The target was a DUF1330 domain-containing protein from Gammaproteobacteria.

Target sequence: MAAYLLIQATIEDMAAFKRYTAVVPQLVQKYGGQYVVMESNHVLLEGKHKPGSVVLSTWPDEAAAQKFWQSDEYSAAKQLRHGSGKFHVMLLHSLGA

Starting nanobody, numbered sequentially along the chain: EVQLVESGGGLVQPGGSLTLSCAASGFTIDDYFMAWYRQAPGKKRELVAGILDDGQTFYADSVKGRFTISRDNAKNSVYLQMNSLRAEDTAVYYCAAVDLREENFFFLKTYWGQGTLVTVSS

In silico complex, binder last:
């Protein structure tokens, strides 16, 4: 059952965040993930929620996404973005085949 | 013209050591994330080690404790000390420079060297 990581971010320190983006895409690929959306100019159709950036990745299953998220490699990379903004990260599940 | 030139690759026995060097020209490495990647036959290129402009380092789990990345901004160079080498470390090693000055933080410009072959074999 496919899983997704949805990240909503407001980037406040671009230089710090770029250190994270220099490393993480290779880790996503290594752990079986694939980016679907990377967007800083999304269209708001209703409501007032305005995250500055949205990232969506897809994963073969929740176990792969959790292995990535909990890995020592990702933990080290995640520290590179510490203090660079505000982040909300959700693990989502597909409805199925 | 931006160039990264790797050197120091070669044939070494298991348990041996090598030092890879990467000399940069056409830019100063001061504002770059400098990294070593490797690509074994039939495999995707993977990040091995990286060093940020402030000296913070990152290592793949497979090399942690065995490899050490360093930078010398005065010599415009980056090094990878590889100890306790194993057969699975056999790959072409690439130096990379990721431009942290890029405006688009999702798609950072990366410069690549041509690679240096490391073979670990008895």
């Amino acid at each position: 059952m496919a899983a997704y990581l949805l990240i909503q971010a407001t980037i406040e320190d671009m230089a710090a965040f770029k250190r994270y983006t220099a490393v993480v895409p290779q880790l996503v690929q290594k752990y079986g993930g694939q980016y679907v959306v990377m967007e800083s100019n999304h269209v708001l159709l209703e409501g007032k929620h305005k995250p500055g950036s949205v990232v969506l990745s897809t994963w073969p299953d929740e176990a792969a996404a959790q292995k990535f998220w909990q890995s020592d490699e990702y933990s080290a990379a995640k520290q590179l973005r510490h203090g660079s903004g505000k982040f909300h990260v959700m693990l989502l599940h597909s409805l199925g085949a | 013209e931006v160039q990264l030139v790797e050197s120091g690759g070669g044939l070494v026995q298991p348990g041996g050591s090598l030092t890879l060097s990467c000399a940069a020209s056409g830019f100063t490495i001061d504002d770059y994330f400098m990294a070593w990647y490797r690509q074994a036959p039939g495999k995707k290129r993977e990040l091995v080690a990286g060093i940020l402009d402030d000296g913070q380092t990152f290592y793949a789990d497979s090399v942690k404790g065995r490899f050490t990345i360093s930078r010398d901004n005065a010599k415009n160079s980056v090094y990878l000390q590889m100890n306790s080498l194993r057969a699975e470390d056999t790959a072409v090693y690439y130096c990379a420079a990721v431009d942290l000055r890029e405006e688009n933080f999702f798609f950072l410009k990366t410069y690549w060297g041509q690679g240096t072959l490391v073979t670990v074999s008895s």

All structures and effects on binding were computed rather than measured, and may be mistaken.

## Variant 1: L108V

The first mutation shortened the binder's Leu108, a CDR3 residue that rested on target Ala22. The variant ranked lower than the template, the best design so far and here the starting nanobody. No reliable binding mode emerged, perhaps because valine could not reach far enough toward the target helix.

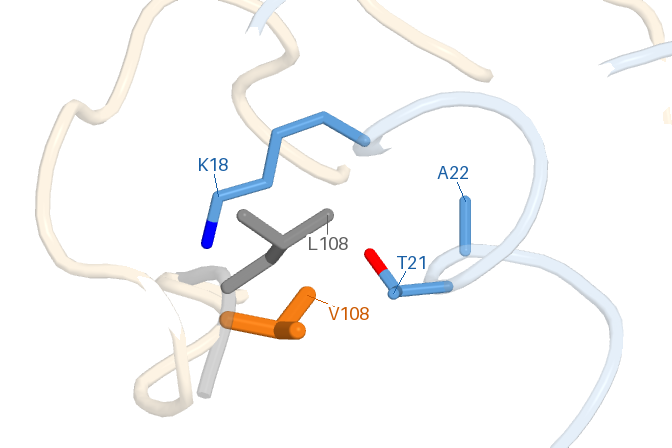
L108V beside target Lys18, Thr21 and Ala22, with the old side chain gray, the new one orange and target residues blue. The close-ups each come from a single predicted structure, whose polar contacts are dashed; the discussion ignores those that don't recur across predictions.

## Variant 2: V98L

Val98, in the binder's CDR3, only grazed target Ala22, and V98L lengthened it. The predicted effect was negative. The complex could not be modelled with confidence, and the space beside Ala22 may have been too tight for leucine.

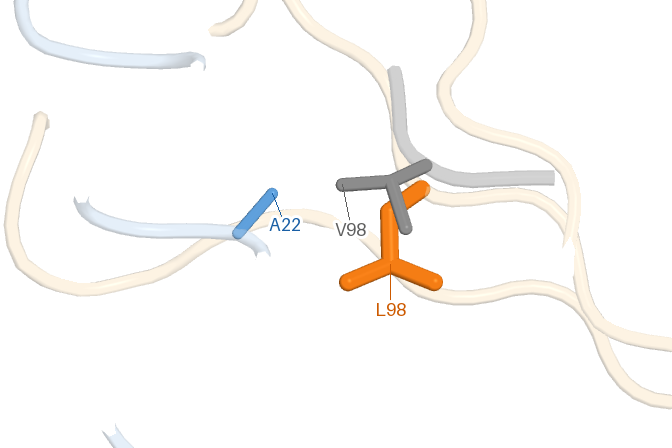
V98L near target Ala22.

## Variant 3: E103W

E103W put a large aromatic ring in place of a CDR3 glutamate that lay at the fringe of target Lys18. Predicted affinity was lower, and the binder's placement became uncertain. Either the added bulk or the loss of a negative charge near the lysine could have been responsible.

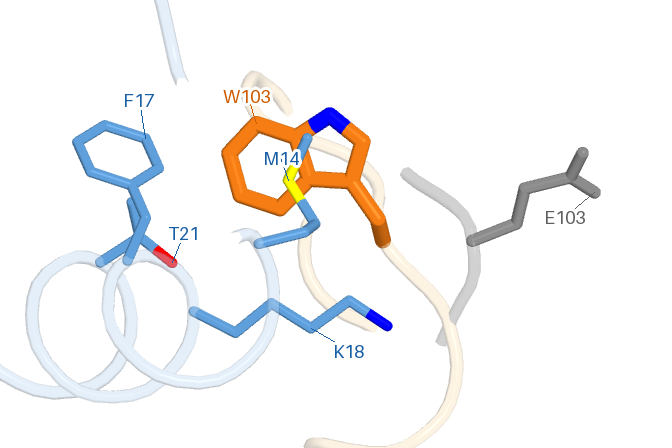
E103W with target Met14, Phe17, Lys18 and Thr21.

## Variant 4: L100Y

The binder's Leu100, in CDR3, formed a backbone hydrogen bond with target Lys18. L100Y was predicted to impair binding and gave no dependable structure of the complex. Such a bond does not require leucine, so the larger ring may instead have disturbed the loop that presented it.

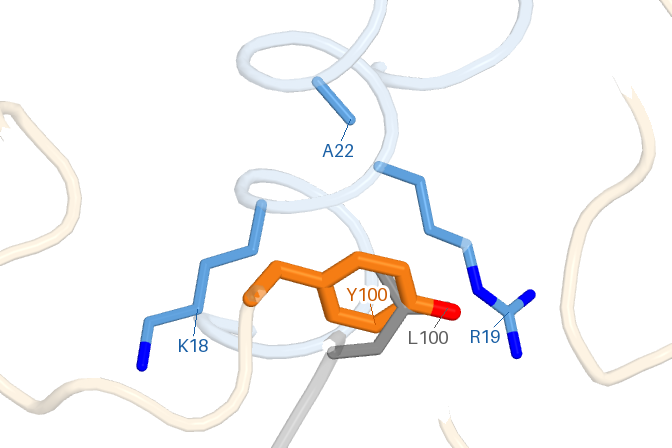
L100Y beside target Lys18, Arg19 and Ala22.

## Variant 5: R101M

R101M removed the positive charge of CDR3 Arg101, which made marginal contact with target Lys18. The ranking was essentially unchanged, and the template was kept. Methionine was just as peripheral, suggesting that repulsion between the arginine and the lysine had mattered little.

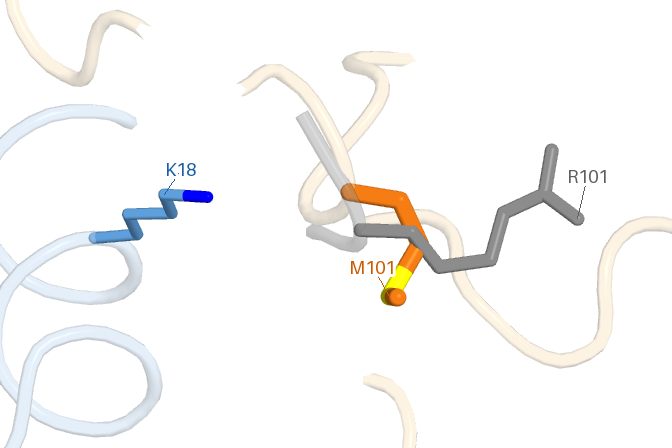
R101M near target Lys18.

## Variant 6: F58H

Phe58, in the binder's CDR2, lay against a helical surface formed by target Val23, Leu27, Glu73 and Ala76. F58H brought a large predicted loss and left the binding mode unresolved. Histidine is aromatic but smaller and more polar, which probably made it a poor partner for this mostly nonpolar patch.

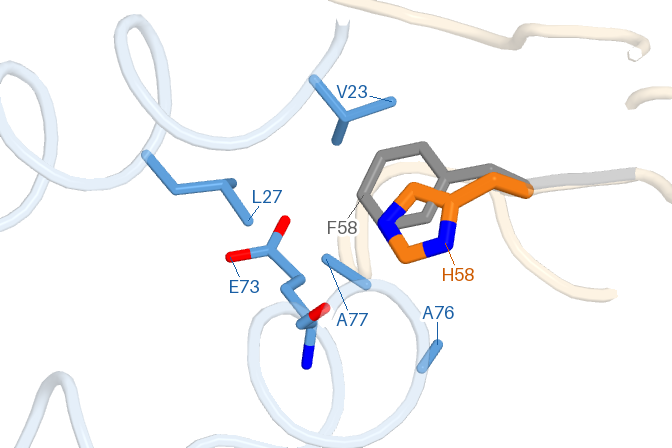
F58H, with the variant laid onto the template's pose, among target Val23, Leu27, Glu73, Ala76 and Ala77.

## Variant 7: L100I

L100I exchanged the binder's Leu100, with its backbone hydrogen bond to target Lys18, for an isomer. This variant ranked lower and could not be placed reliably. Branching next to the backbone may have strained the loop. Together with L100Y, the result suggested that shape mattered here as well as hydrophobicity.

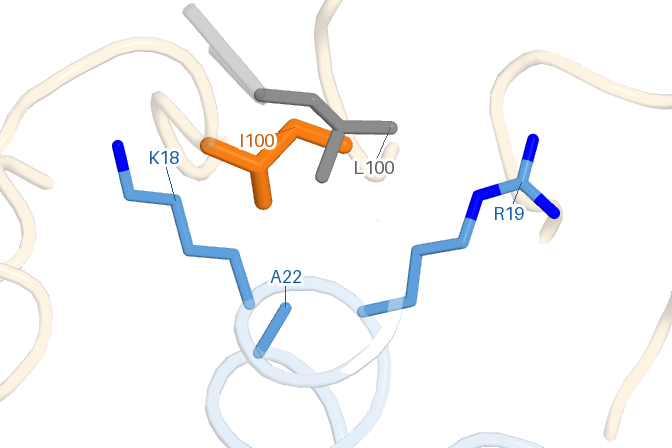
L100I beside target Lys18, Arg19 and Ala22.

## Variant 8: T110Y

CDR3 Thr110 had no consistent contact with the target, and T110Y enlarged it. The result was a predicted loss, with no well-defined complex. The contacts offered no explanation.

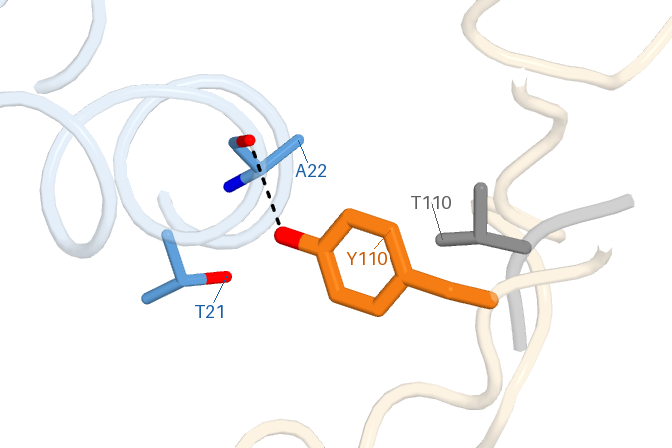
T110Y with target Thr21 and Ala22.

## Variant 9: F58K

F58K substituted a flexible, charged chain for the binder ring that covered target Val23, Leu27, Glu73 and Ala76. Predicted affinity was much lower, and no convincing arrangement was found. Lysine could in principle pair with Glu73, but both replacements at this position pointed to a need for a broad nonpolar face.

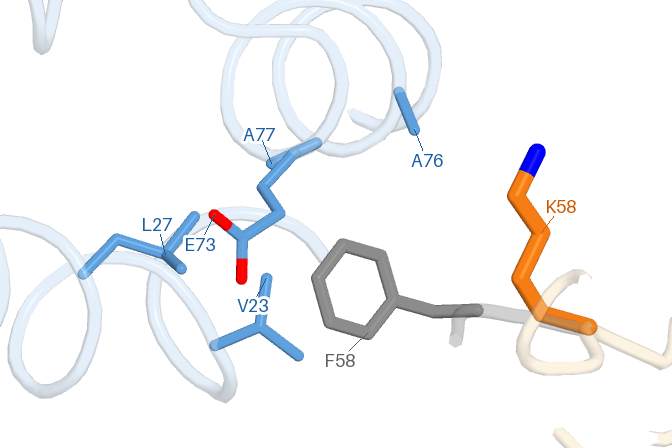
F58K among target Val23, Leu27, Glu73, Ala76 and Ala77.

## Variant 10: F106V

The binder's Phe106 reached from CDR3 to Met38 and Val55 on the target's strands. Trimming it with F106V had a negative predicted effect. The binder's position was left in doubt, and valine was probably too short to span these hydrophobic side chains.

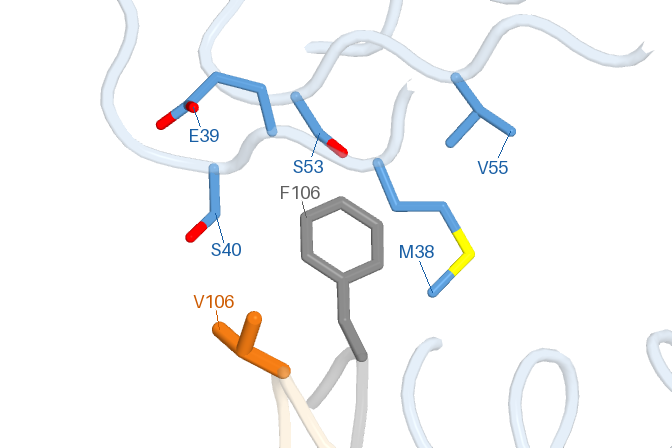
F106V with target Met38, Glu39, Ser40, Ser53 and Val55.

## Variant 11: E102G

E102G removed the side chain of CDR3 Glu102, which shared a backbone hydrogen bond with target Lys18. The variant ranked higher and became the template. Gly102 kept the bond, and binder Leu108 gained contact with target Thr21. Glycine permits backbone angles that other residues resist, so it may have let the loop settle more comfortably against the helix.

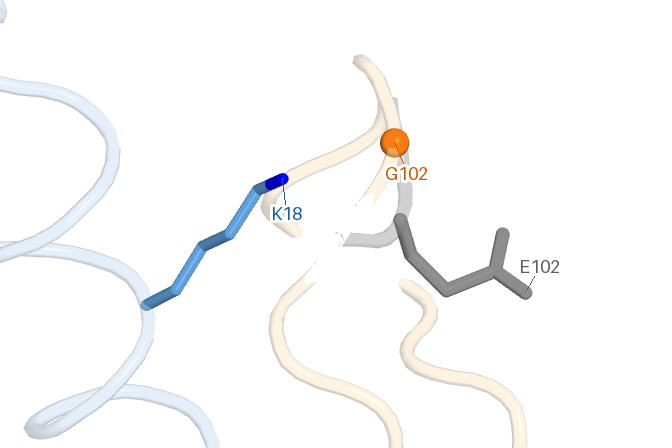
E102G beside target Lys18.

## Variant 12: R101D

On the template carrying E102G, R101D reversed the charge of binder Arg101, which only brushed target Lys18. The predicted effect was neutral, and the mutation was not carried forward. Aspartate scarcely met the lysine either. Opposite charges evidently offered little without a close approach.

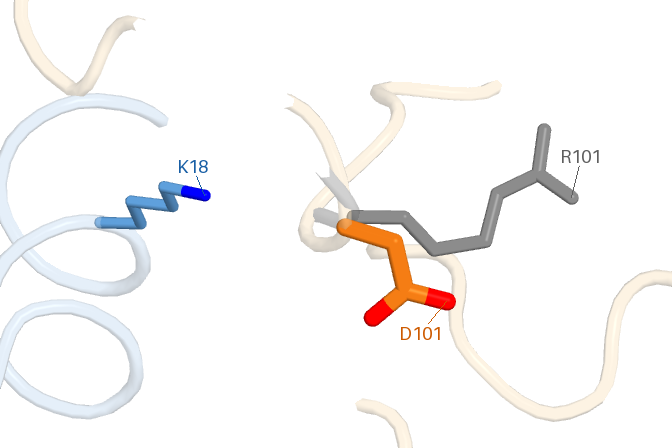
R101D near target Lys18.

## Variant 13: F105P

CDR3 Phe105 contacted target Ile11, Met14, Phe17 and Lys18 and made a backbone hydrogen bond to Thr21. F105P was predicted to improve binding and joined E102G in the template.

Proline retained Met14, Phe17 and the hydrogen bond but gave up Ile11 and Lys18. Elsewhere, binder Asp54, Gln56 and Phe106 gained packing against target Arg19, Leu80 and Phe17, respectively, while binder Phe107 left target Met38 and binder Leu108 left target Thr21. Proline restricts the backbone, and a more favorable loop shape may have outweighed the lost surface.

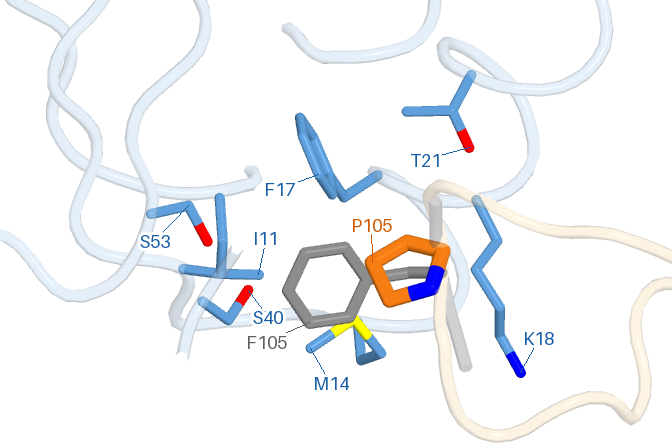
F105P with target Ile11, Met14, Phe17, Lys18 and Thr21.

## Variant 14: P105L

P105L placed a larger, more flexible residue where binder Pro105 touched target Met14 and Phe17 and hydrogen-bonded to Thr21. It ranked lower, so proline stayed. Leucine recovered the contacts that phenylalanine had made, and binder Phe107 and Leu108 regained theirs, but binder Gln56 lost target Leu80. This supported the inference that loop geometry counted for more than extra local packing.

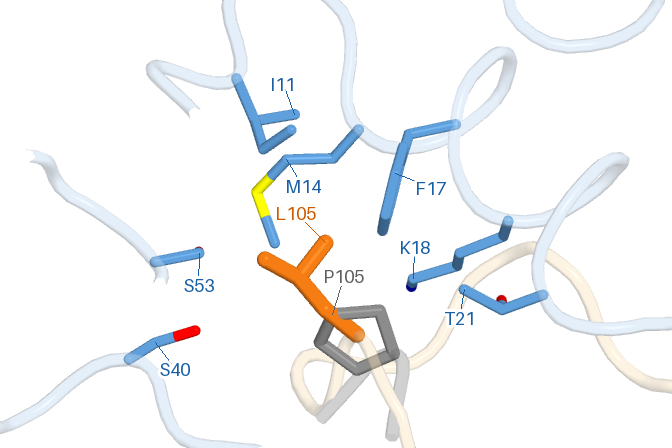
P105L with target Ile11, Met14, Phe17, Lys18 and Thr21.

## Variant 15: F33E

In the binder's CDR1, Phe33 sat on target Ala22 and Val23. The predicted effect of F33E was strongly negative. Glutamate lay against target Arg19 instead, and binder Asp54, Gln56 and Phe58 lost their packing on target Arg19, Leu80 and Leu27, respectively. Binder Glu46 gained a salt bridge to target Lys30, and binder Asp61 met target Asp72. Uncovering the nonpolar patch seemed to have shifted the interface, at a cost the new contacts did not repay.

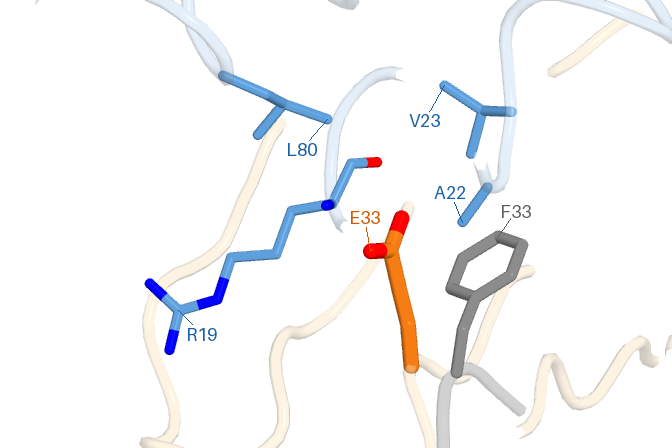
F33E with target Arg19, Ala22, Val23 and Leu80.

## Variant 16: V98Y

V98Y introduced an aromatic ring at binder Val98, which was just within reach of target Ala22. The variant ranked far lower and yielded no trustworthy complex. As with leucine at this position, crowding was a likely cause.

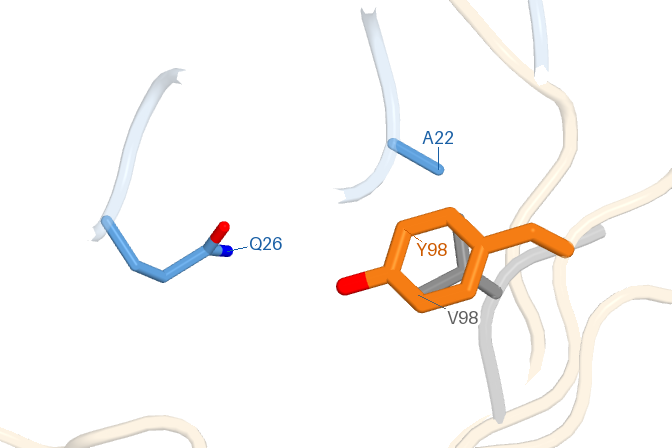
V98Y beside target Ala22 and Gln26.

## Variant 17: R101F

Binder Arg101 still only skimmed target Lys18 when R101F made it aromatic. A large predicted loss followed. Phenylalanine hardly engaged the lysine, while binder Tyr37, Asp54 and Gln56 lost packing on target Gln26, Arg19 and Leu80, respectively. Methionine and aspartate had been tolerated on earlier templates, so the ring may have altered how this loop seated the binder, although the local contacts did not show how.

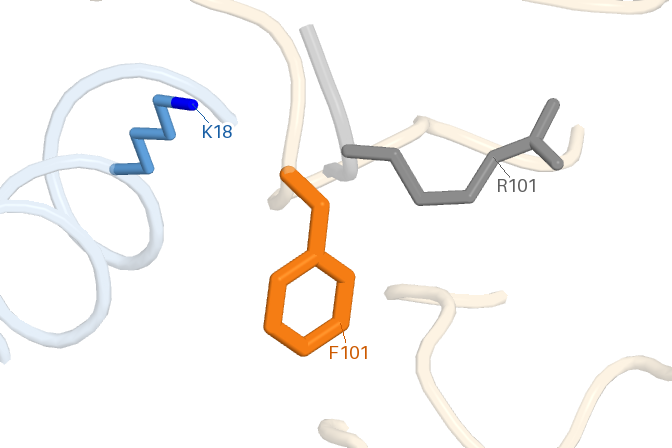
R101F near target Lys18.

## Variant 18: L52T

L52T put a smaller, polar residue in place of CDR2 Leu52, which touched target Arg19 and Leu80. Predicted affinity was much higher, and the mutation entered the template. Threonine kept Arg19 and released Leu80, while binder Val98 took over from Leu108 against target Ala22. Less bulk may have allowed a closer fit to the helix, and a hydroxyl may have suited the charged surroundings of Arg19.

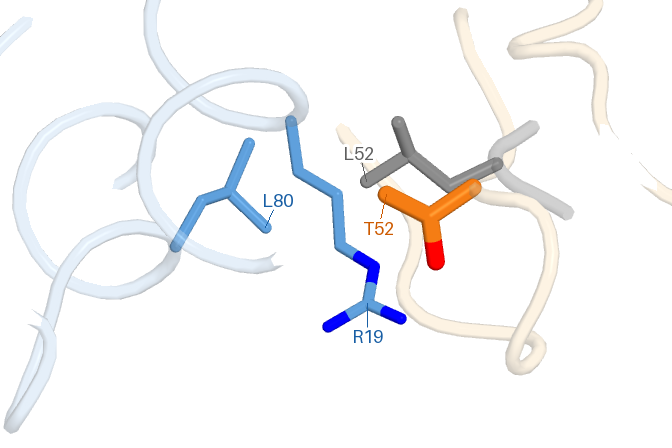
L52T with target Arg19 and Leu80.

## Variant 19: F33I

F33I kept binder position 33 hydrophobic but removed the ring that lay over target Ala22 and Val23. It was predicted to impair binding severely. Isoleucine contacted Arg19 and Ala22 but missed Val23. Binder Phe58 traded target Leu27 and Glu73 for Leu80, binder Leu47 lost target Gln26, and binder Glu46 formed a salt bridge with target Lys30. The resemblance to F33E suggested that the ring's size and shape held the interface in register.

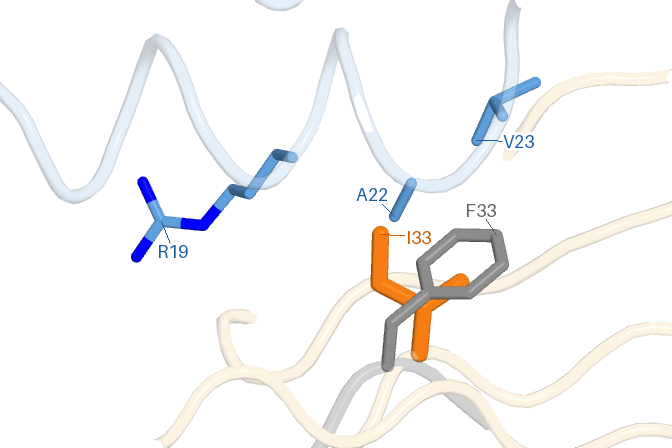
F33I beside target Arg19, Ala22 and Val23.

## The final design and the target's preferences

The best design was variant 18, E102G/F105P/L52T, which ranked far higher than the start and had a confidently predicted interface.

Final sequence: EVQLVESGGGLVQPGGSLTLSCAASGFTIDDYFMAWYRQAPGKKRELVAGITDDGQTFYADSVKGRFTISRDNAKNSVYLQMNSLRAEDTAVYYCAAVDLRGENPFFLKTYWGQGTLVTVSS

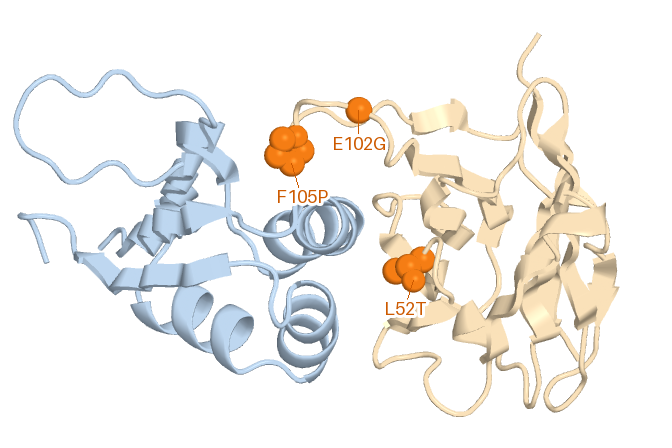
The final complex, with the target pale blue, the binder pale orange and the side chains that differ from the start as orange spheres.

The predictions favored aromatic anchors at binder positions 33, 58 and 106. Phe33 covered target Ala22 and Val23, Phe58 covered Val23, Leu27, Glu73 and Ala76, and Phe106 reached from Phe17 and Thr21 to the strands around Met38 and Val55. Every replacement tried at these anchors ranked lower. The modelled interface also included salt bridges from binder Asp53 and Asp54 to target Arg19, and framework Tyr37 and Leu47 against target Gln26, although no mutation tested these positions.

Around the anchors, the predictions favored compact binder residues: threonine at 52, valine at 98, and glycine at 102 and proline at 105, which preserved backbone hydrogen bonds to target Lys18 and Thr21. Leucine was preferred at binder positions 100 and 108, while charge at 101 made little difference. The changes to avoid, by these predictions, were removing an anchoring ring, enlarging position 98, and adding aromatic bulk at 100, 101, 103 or 110.